The target is a bacteriocin immunity protein from Lactiplantibacillus (Lactobacillus sp.), possibly a single domain of it.

Target sequence: MTDNEETTLKATLMQQMSAAYDDPKVMADPELKAILVTAATGLNSDDQTYTAVVSELSHSISEYYVGHGHHKVPESFSAIYHQIQADVEAGKLDDSVLRQQEWSGLMFGPIMF

The starting design was an 84-residue helical minibinder: SLTAKEKARYIKFQIGVALELNPKKGIRLGKKEIEYILKNPEFTDELKLSFLKSLIIYFSAKGDKESKDFAKFAKKAYKKKKSQ

Computed backbone of the complex, before any changes:
Amino acid sequence: MTDNEETTLKATLMQQMSAAYDDPKVMADPELKAILVTAATGLNSDDQTYTAVVSELSHSISEYYVGHGHHKVPESFSAIYHQIQADVEAGKLDDSVLRQQEWSGLMFGPIMF
Amino acid sequence: SLTAKEKARYIKFQIGVALELNPKKGIRLGKKEIEYILKNPEFTDELKLSFLKSLIIYFSAKGDKESKDFAKFAKKAYKKKKSQ
């Protein structure tokens, strides 16, 4: 992944997260808000790679899905997850960002929304 | 390139992130970003008022002291802009 490509991916993700931040369903849910704040903090920081931030974000969305069920995941969050899947399918991100290898209670592979 | 509406939404998100991490710095950032939006002709008067209203509603509902204080500041700015 090139620096220009990463810059574009980061900009897209930040726009999607800002749209999710406006979602009333997200506003009402401290867990979903915390997921967005954590991801934005990582993207604003020099301490984490883009891949590391996206991996943690993907994992957090998957945990929320497992804990609450498909219909409880706001469309704004499923849109973020689908974008991450699209970036992996396009070869722009390593498919490891969608795996739950250290989370022993889950099936391998991406969550289907 | 972002639209003015998308920029305003992004600015609101960054204010929210800053308030979570360091409330005092978040209030300072929020005041600077309100001033930026109000002075920038890229934003229509309708969008400026809509942006301020969204800040008031969001940060009043968020409920912590610093968010409520910021919402009060945004409300003062809204009333001043609406009177123009």

The site was a helical surface of the target, where the largely nonpolar Met14, Met17, Ala19, Tyr21, Met27, Leu36, Val37 and Ala40 lay among the polar or charged Gln15, Ser18, Asp22, Lys33, Thr41 and Asn44. The binder faced it mainly with its first helix. Every structure and outcome here reflects a prediction model's view of the interface, and none was measured in a lab.

## Variant 1: Phe13Asp

Phe13, in the binder's first helix, lay against the target's Met17, Ser18, Tyr21, Leu36 and Ala40. The Phe13Asp variant was predicted to bind far less avidly than the starting design and could not be placed reliably on the target. The likely reason was that a short, charged side chain gave up the ring's nonpolar contact and would be costly to bury.

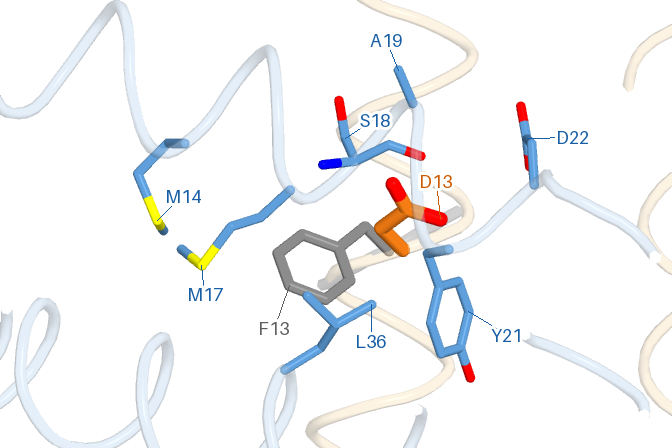
Phe13Asp overlaid on the earlier pose, with the old side chain gray, the new one orange and target residues, including Met17, Tyr21 and Leu36, blue. Dashes in these pictures mark polar contacts in a single prediction; some don't hold up in repeat predictions, and the text doesn't count them.

## Variant 2: Lys25Glu

Lys25, in the binder's second helix, had no lasting contact with the target. The binder bearing Lys25Glu outperformed the starting design in the predictions and became the best design so far. Glu25 also stayed off the target, although the binder's Val17 gained a contact with target Val37. Reversing a charge may have eased repulsion within this lysine-rich binder, an indirect effect that the contacts could not confirm.

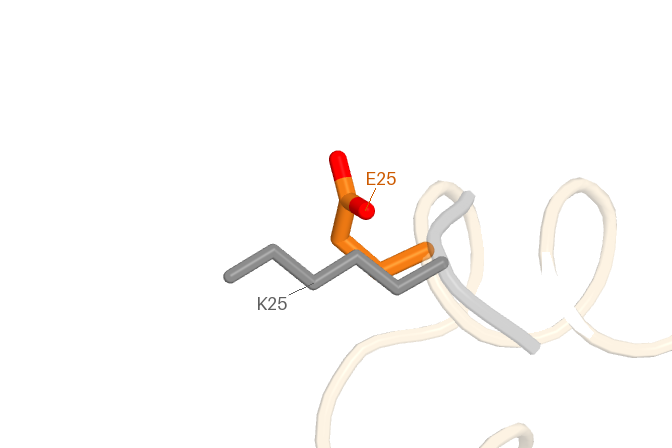
Lys25Glu, with no target residue near enough to draw.

## Variant 3: Phe13Asn

Phe13Asn put a neutral amide in place of the binder's ring beside target Met17, Tyr21 and Leu36. Predicted binding worsened sharply relative to the best design so far, and no dependable arrangement of the complex emerged. Since asparagine carries no charge, losing the large nonpolar ring was a likelier common cause for this result and that of aspartate.

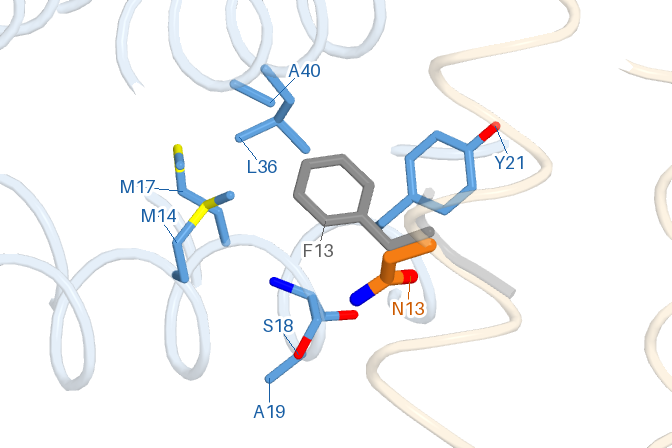
Phe13Asn overlaid on the earlier pose, near target Met17, Tyr21, Leu36 and Ala40.

## Variant 4: Glu6Ser

Glu6, early in the binder's first helix, only grazed target Gln15. The Glu6Ser variant's modelled grip was looser than that of the best design so far. Ser6 grazed the same residue, so the contacts did not explain the loss. Serine's weaker tendency to form a helix may have contributed.

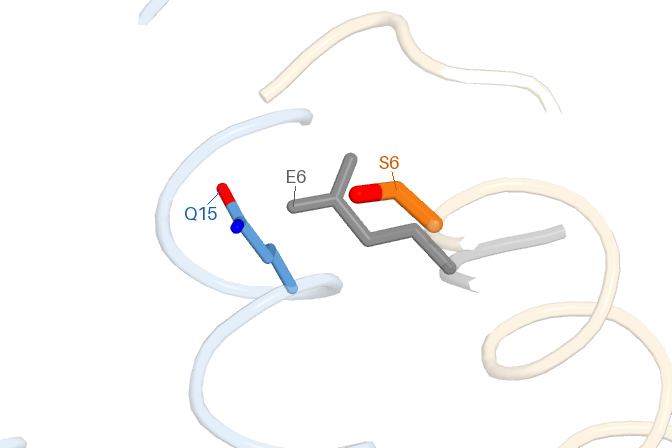
Glu6Ser beside target Gln15.

## Variant 5: Gly16Ile

Gly16, in the binder's first helix, was just within reach of target Tyr21. With Gly16Ile in the sequence, expected affinity was lower than for the best design so far.

Ile16 rested against target Tyr21, and the binder's Tyr10, Phe13 and Val17 gained contacts with target Gln15, Met14 and Thr41, respectively. However, the hydrogen bonds from binder Arg9 to target Ser18 and from binder Gln14 to target Asn44 disappeared, as did Val17's contact with target Val37. A side chain here may have changed how the helix sat.

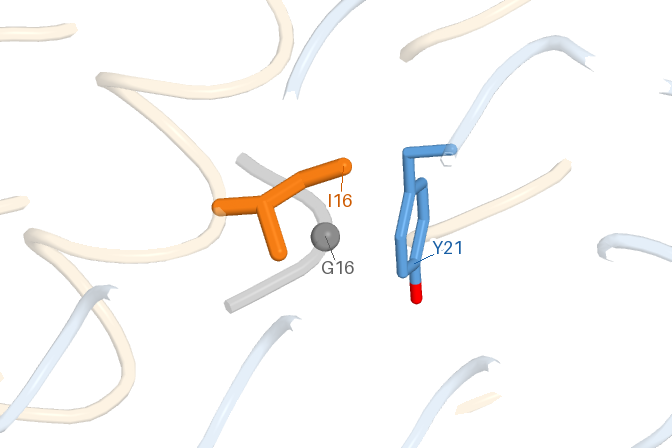
Gly16Ile beside target Tyr21.

## Variant 6: Glu6Asp+Phe13Leu

This pair shortened the binder's Glu6, which skimmed target Gln15, and replaced its Phe13 ring in the target patch around Met17 and Leu36. The variant was predicted to bind far less avidly than the best design so far, and its position on the target was uncertain. Leucine may have filled the patch too poorly, but aspartate also favors helices less than glutamate, and the effects could not be separated.

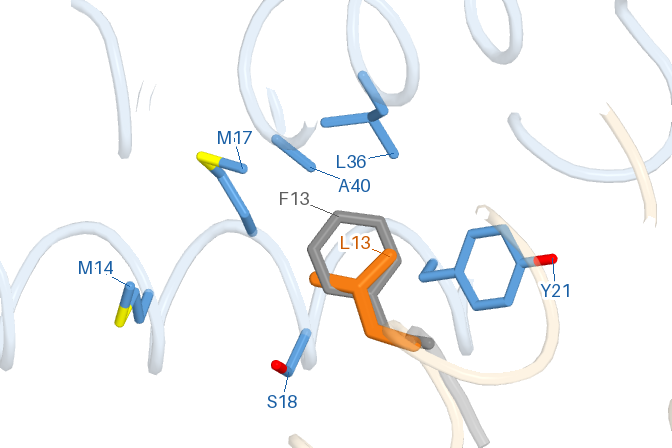
Phe13Leu among target Met14, Met17, Tyr21, Leu36 and Ala40.

## Variant 7: Phe13Tyr+Glu20Lys

These replacements added a hydroxyl to the binder's Phe13, next to target Met17 and Tyr21, and reversed the charge of its Glu20, which touched target Val37 from the same helix. In the predictions, the binder bearing both underperformed the best design so far by a wide margin. No trustworthy binding geometry was found. Burying a hydroxyl could have been costly, though the charge reversal could also have been responsible.

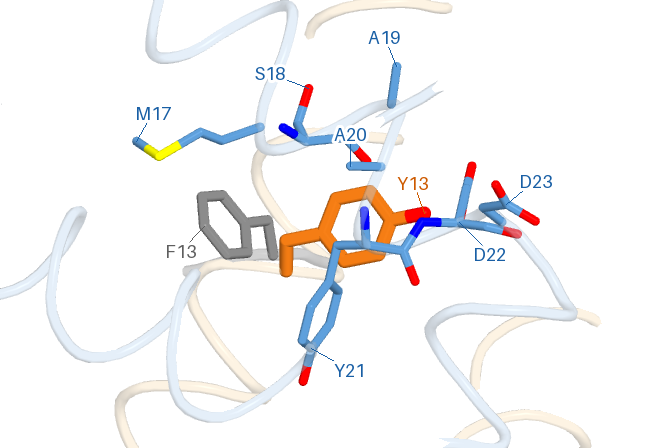
Phe13Tyr overlaid on the earlier pose, near target Met17, Ser18, Tyr21 and Asp22.

## Variant 8: Arg9Trp+Tyr10Ser

In the binder's first helix, Arg9 hydrogen-bonded to target Ser18 and lay along Ala19 and Asp22, while Tyr10 covered target Met14. With Arg9Trp+Tyr10Ser, computed binding worsened greatly against the best design so far, and the model could not settle on a placement. Tryptophan lacks arginine's charge and flexibility, and serine probably fell short of target Met14, so either might have caused the loss.

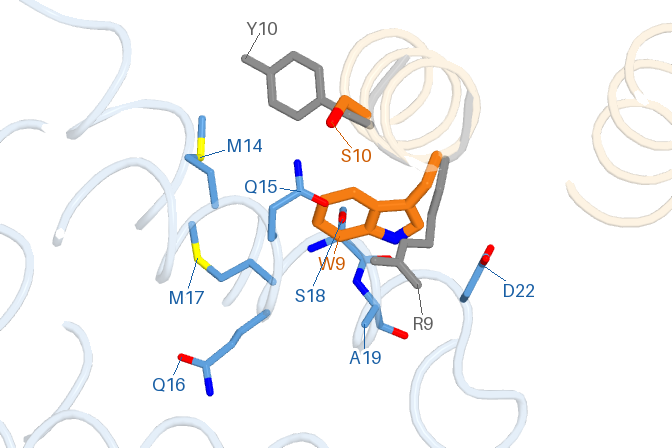
Arg9Trp+Tyr10Ser overlaid on the earlier pose, near target Met14, Gln15, Ser18 and Asp22.

## Variant 9: Leu29Lys+Lys80Leu

Neither Leu29, in the binder's second helix, nor Lys80, in its fourth, touched the target consistently. The Leu29Lys+Lys80Leu variant's predicted grip was tighter than before, and both replacements joined Lys25Glu in the best design so far. The new residues also stayed clear of the target, leaving the gain unexplained by contacts. One or both may have suited the binder's own fold better.

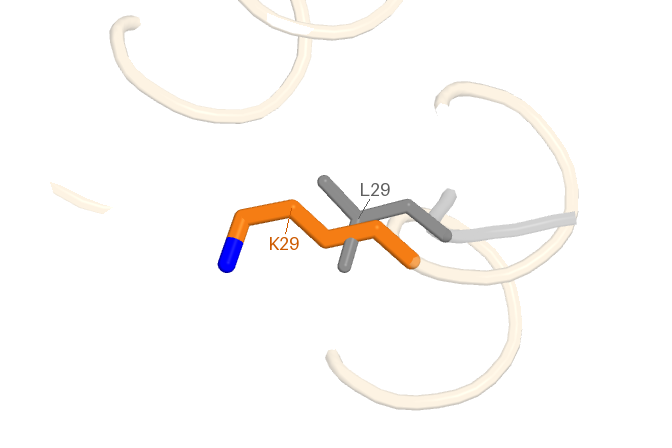
Leu29Lys, with no target residue near enough to draw.

## Variant 10: Gly16Ala

Gly16Ala added only a methyl group where the binder's glycine brushed target Tyr21. Once it was in the sequence, predicted affinity was far lower than for the best design so far. Ala16 pressed against that tyrosine, with no other contact changes to account for so large a drop. Together with the isoleucine result, this suggested that the helix needed the close approach that glycine allows.

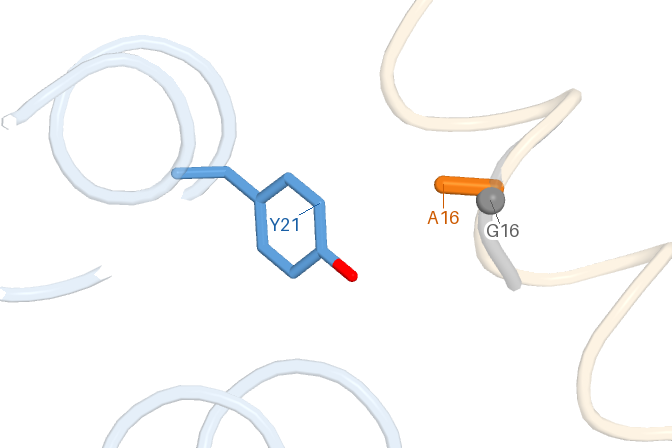
Gly16Ala beside target Tyr21.

## Variant 11: Arg9Lys+Phe13Leu

The binder's Arg9 lay along target Ser18, Ala19 and Asp22, and its Phe13 spanned target Met17, Ser18, Tyr21, Leu36 and Ala40. The Arg9Lys+Phe13Leu variant was expected to bind far less avidly than the best design so far.

Lys9 formed a salt bridge with target Asp22 but lacked arginine's broader contact. Leu13 kept target Met17, Ser18 and Tyr21 but no longer reached Leu36 or Ala40. Both replacements preserved chemical character while covering less of the target, which probably mattered, though neither was tested alone.

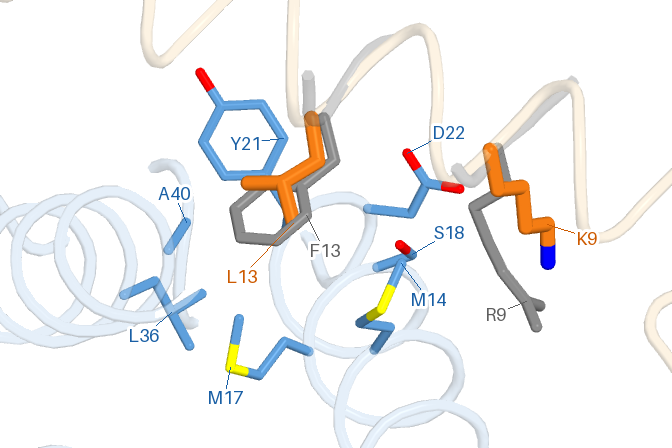
Arg9Lys+Phe13Leu among target Met17, Ser18, Tyr21, Asp22, Leu36 and Ala40.

## Variant 12: Lys12Tyr

Lys12, in the binder's first helix, leaned on target Tyr21 and formed a salt bridge with target Asp22. The binder bearing Lys12Tyr was predicted to underperform the best design so far severely, and it had no well-defined bound position. Tyrosine cannot supply a positive charge, so the lost salt bridge was a plausible cause, perhaps compounded by the ring's bulk.

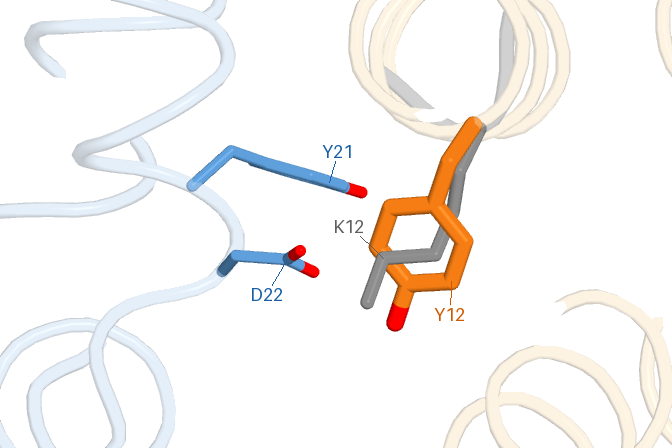
Lys12Tyr overlaid on the earlier pose, beside target Tyr21 and Asp22.

## Variant 13: Val17Ala

Val17Ala trimmed a side chain of the binder's first helix that sat against target Ala40. Modelled binding worsened steeply compared with the best design so far, and the complex was too uncertain for its contacts to be read. Removing valine's two methyl groups probably left a gap in the nonpolar part of the interface.

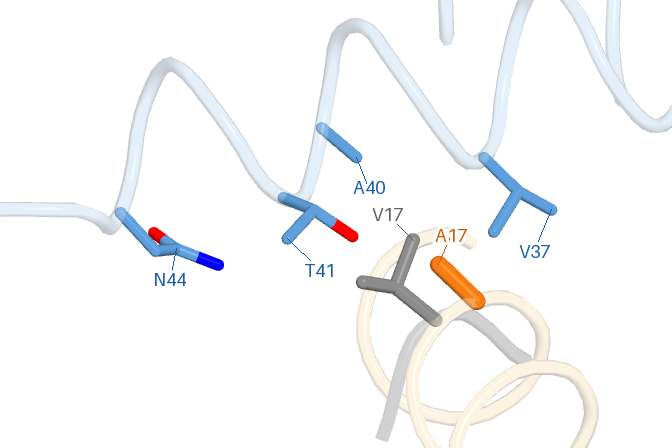
Val17Ala near target Val37, Ala40, Thr41 and Asn44.

## Variant 14: Phe13Gln

Phe13Gln placed a longer amide than asparagine where the binder's ring met target Met17, Tyr21, Leu36 and Ala40. The variant's computed grip was far looser than that of the best design so far, with no reliable fit to the target. As with aspartate and asparagine, a polar group apparently could not stand in for a broad hydrophobic face.

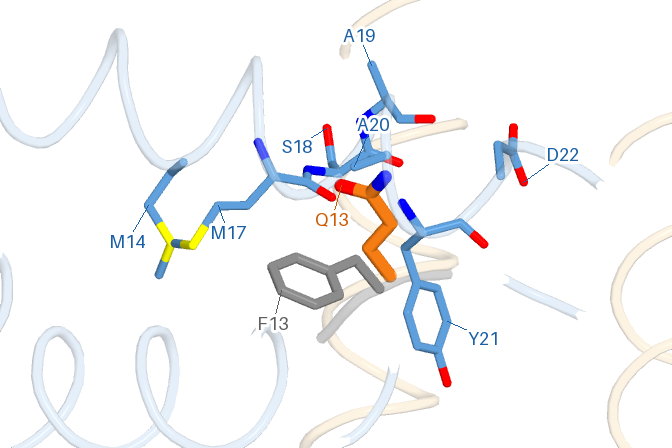
Phe13Gln overlaid on the earlier pose, near target Met14, Met17, Ser18 and Tyr21.

## Variant 15: Tyr58Phe

Tyr58 reached from the binder's third helix to target Tyr21 and Met27. With Tyr58Phe in place, predicted affinity was about unchanged, and the best design so far kept its tyrosine.

Phe58 held the same contacts, suggesting that the hydroxyl was dispensable. Elsewhere, binder Arg9's contact with target Asp22 became a salt bridge, binder Leu21 moved from target Thr41 to Val37, and binder Lys62 approached the like-charged target Lys33. These shifts may have roughly cancelled.

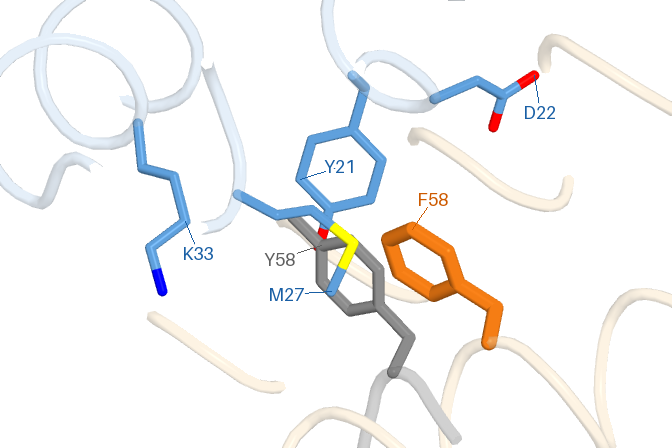
Tyr58Phe near target Tyr21, Asp22, Met27 and Lys33.

## Variant 16: Val17Ile

Val17Ile added one carbon to the binder side chain facing target Ala40. The variant was predicted to bind far less avidly than the best design so far. Ile17 still met that alanine, but the binder's Leu21 lost its contact with target Thr41. The extra bulk may have propped up this end of the helix, and with alanine also disfavored, the space seemed closely matched to valine.

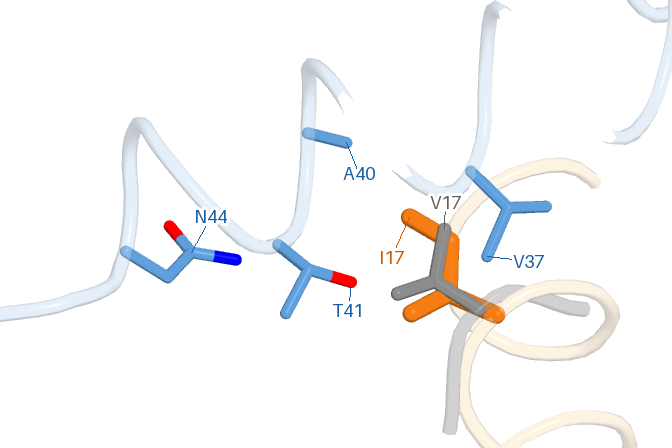
Val17Ile near target Val37, Ala40, Thr41 and Asn44.

## Variant 17: Tyr10Glu

Tyr10Glu put an acidic side chain in the binder's first helix where a ring had rested on target Met14. In the predictions, the binder bearing it outperformed the best design so far by a wide margin, and the replacement was kept.

Glu10 retained the contact with target Met14 and added a hydrogen bond to target Gln15. That glutamine also gained a hydrogen bond with binder Arg9 and a backbone hydrogen bond with binder Glu6, while binder Phe13 now reached target Met14. Glutamate probably suited this mixed surface because its carbon stem could lie against methionine while its carboxylate engaged the amide.

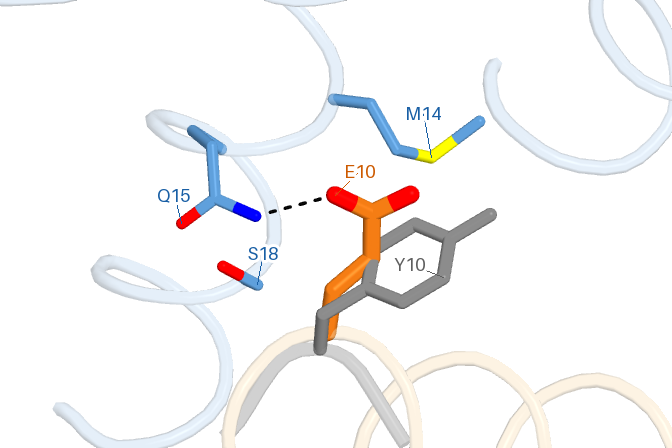
Tyr10Glu near target Met14, Gln15 and Ser18.

## The final design and the target's preferences

The best design overall was variant 17, which carried Tyr10Glu+Lys25Glu+Leu29Lys+Lys80Leu. It was predicted to bind far better than the starting design, with a confidently modelled interface.

Final sequence: SLTAKEKAREIKFQIGVALELNPKEGIRKGKKEIEYILKNPEFTDELKLSFLKSLIIYFSAKGDKESKDFAKFAKKAYKLKKSQ

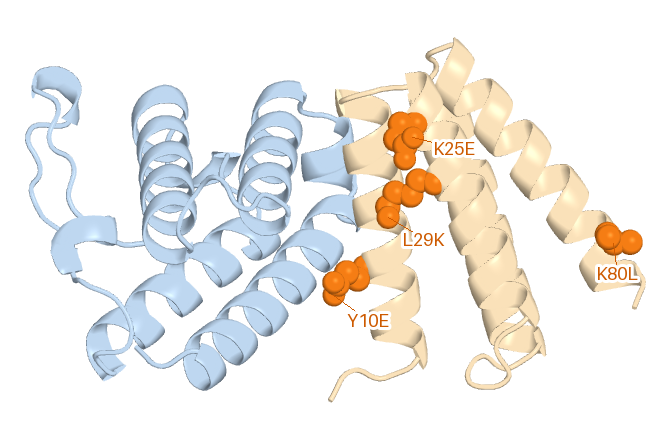
The whole final complex, with the target pale blue, the binder pale orange and side chains that differ from the start as orange spheres.

The predictions favored a binder whose first helix fitted the target closely through Phe13, Gly16 and Val17. That meant phenylalanine in the target patch formed by Met14, Met17, Tyr21, Leu36 and Ala40, no side chain at position 16 opposite target Tyr21, and valine against target Val37 and Ala40.

Around this center they favored long polar side chains on the binder: Glu10 for target Gln15, Arg9 for target Gln15 and Ser18, and Lys12 for target Asp22, with glutamate preferred over serine at position 6. Binder Gln14 hydrogen-bonded to target Asn44 but was never varied. Either tyrosine or phenylalanine served at binder position 58. Positions away from the interface also mattered, as Lys25Glu and the Leu29Lys+Lys80Leu pair showed.

The predictions argued against polar replacements for the binder's Phe13, added bulk at Gly16, a larger or smaller residue at Val17, and trading Lys12's charge for a ring. Leucine or tyrosine at position 13 and replacements of Arg9 or Glu20 fared badly too, but only in pairs, so the case for avoiding each was less certain.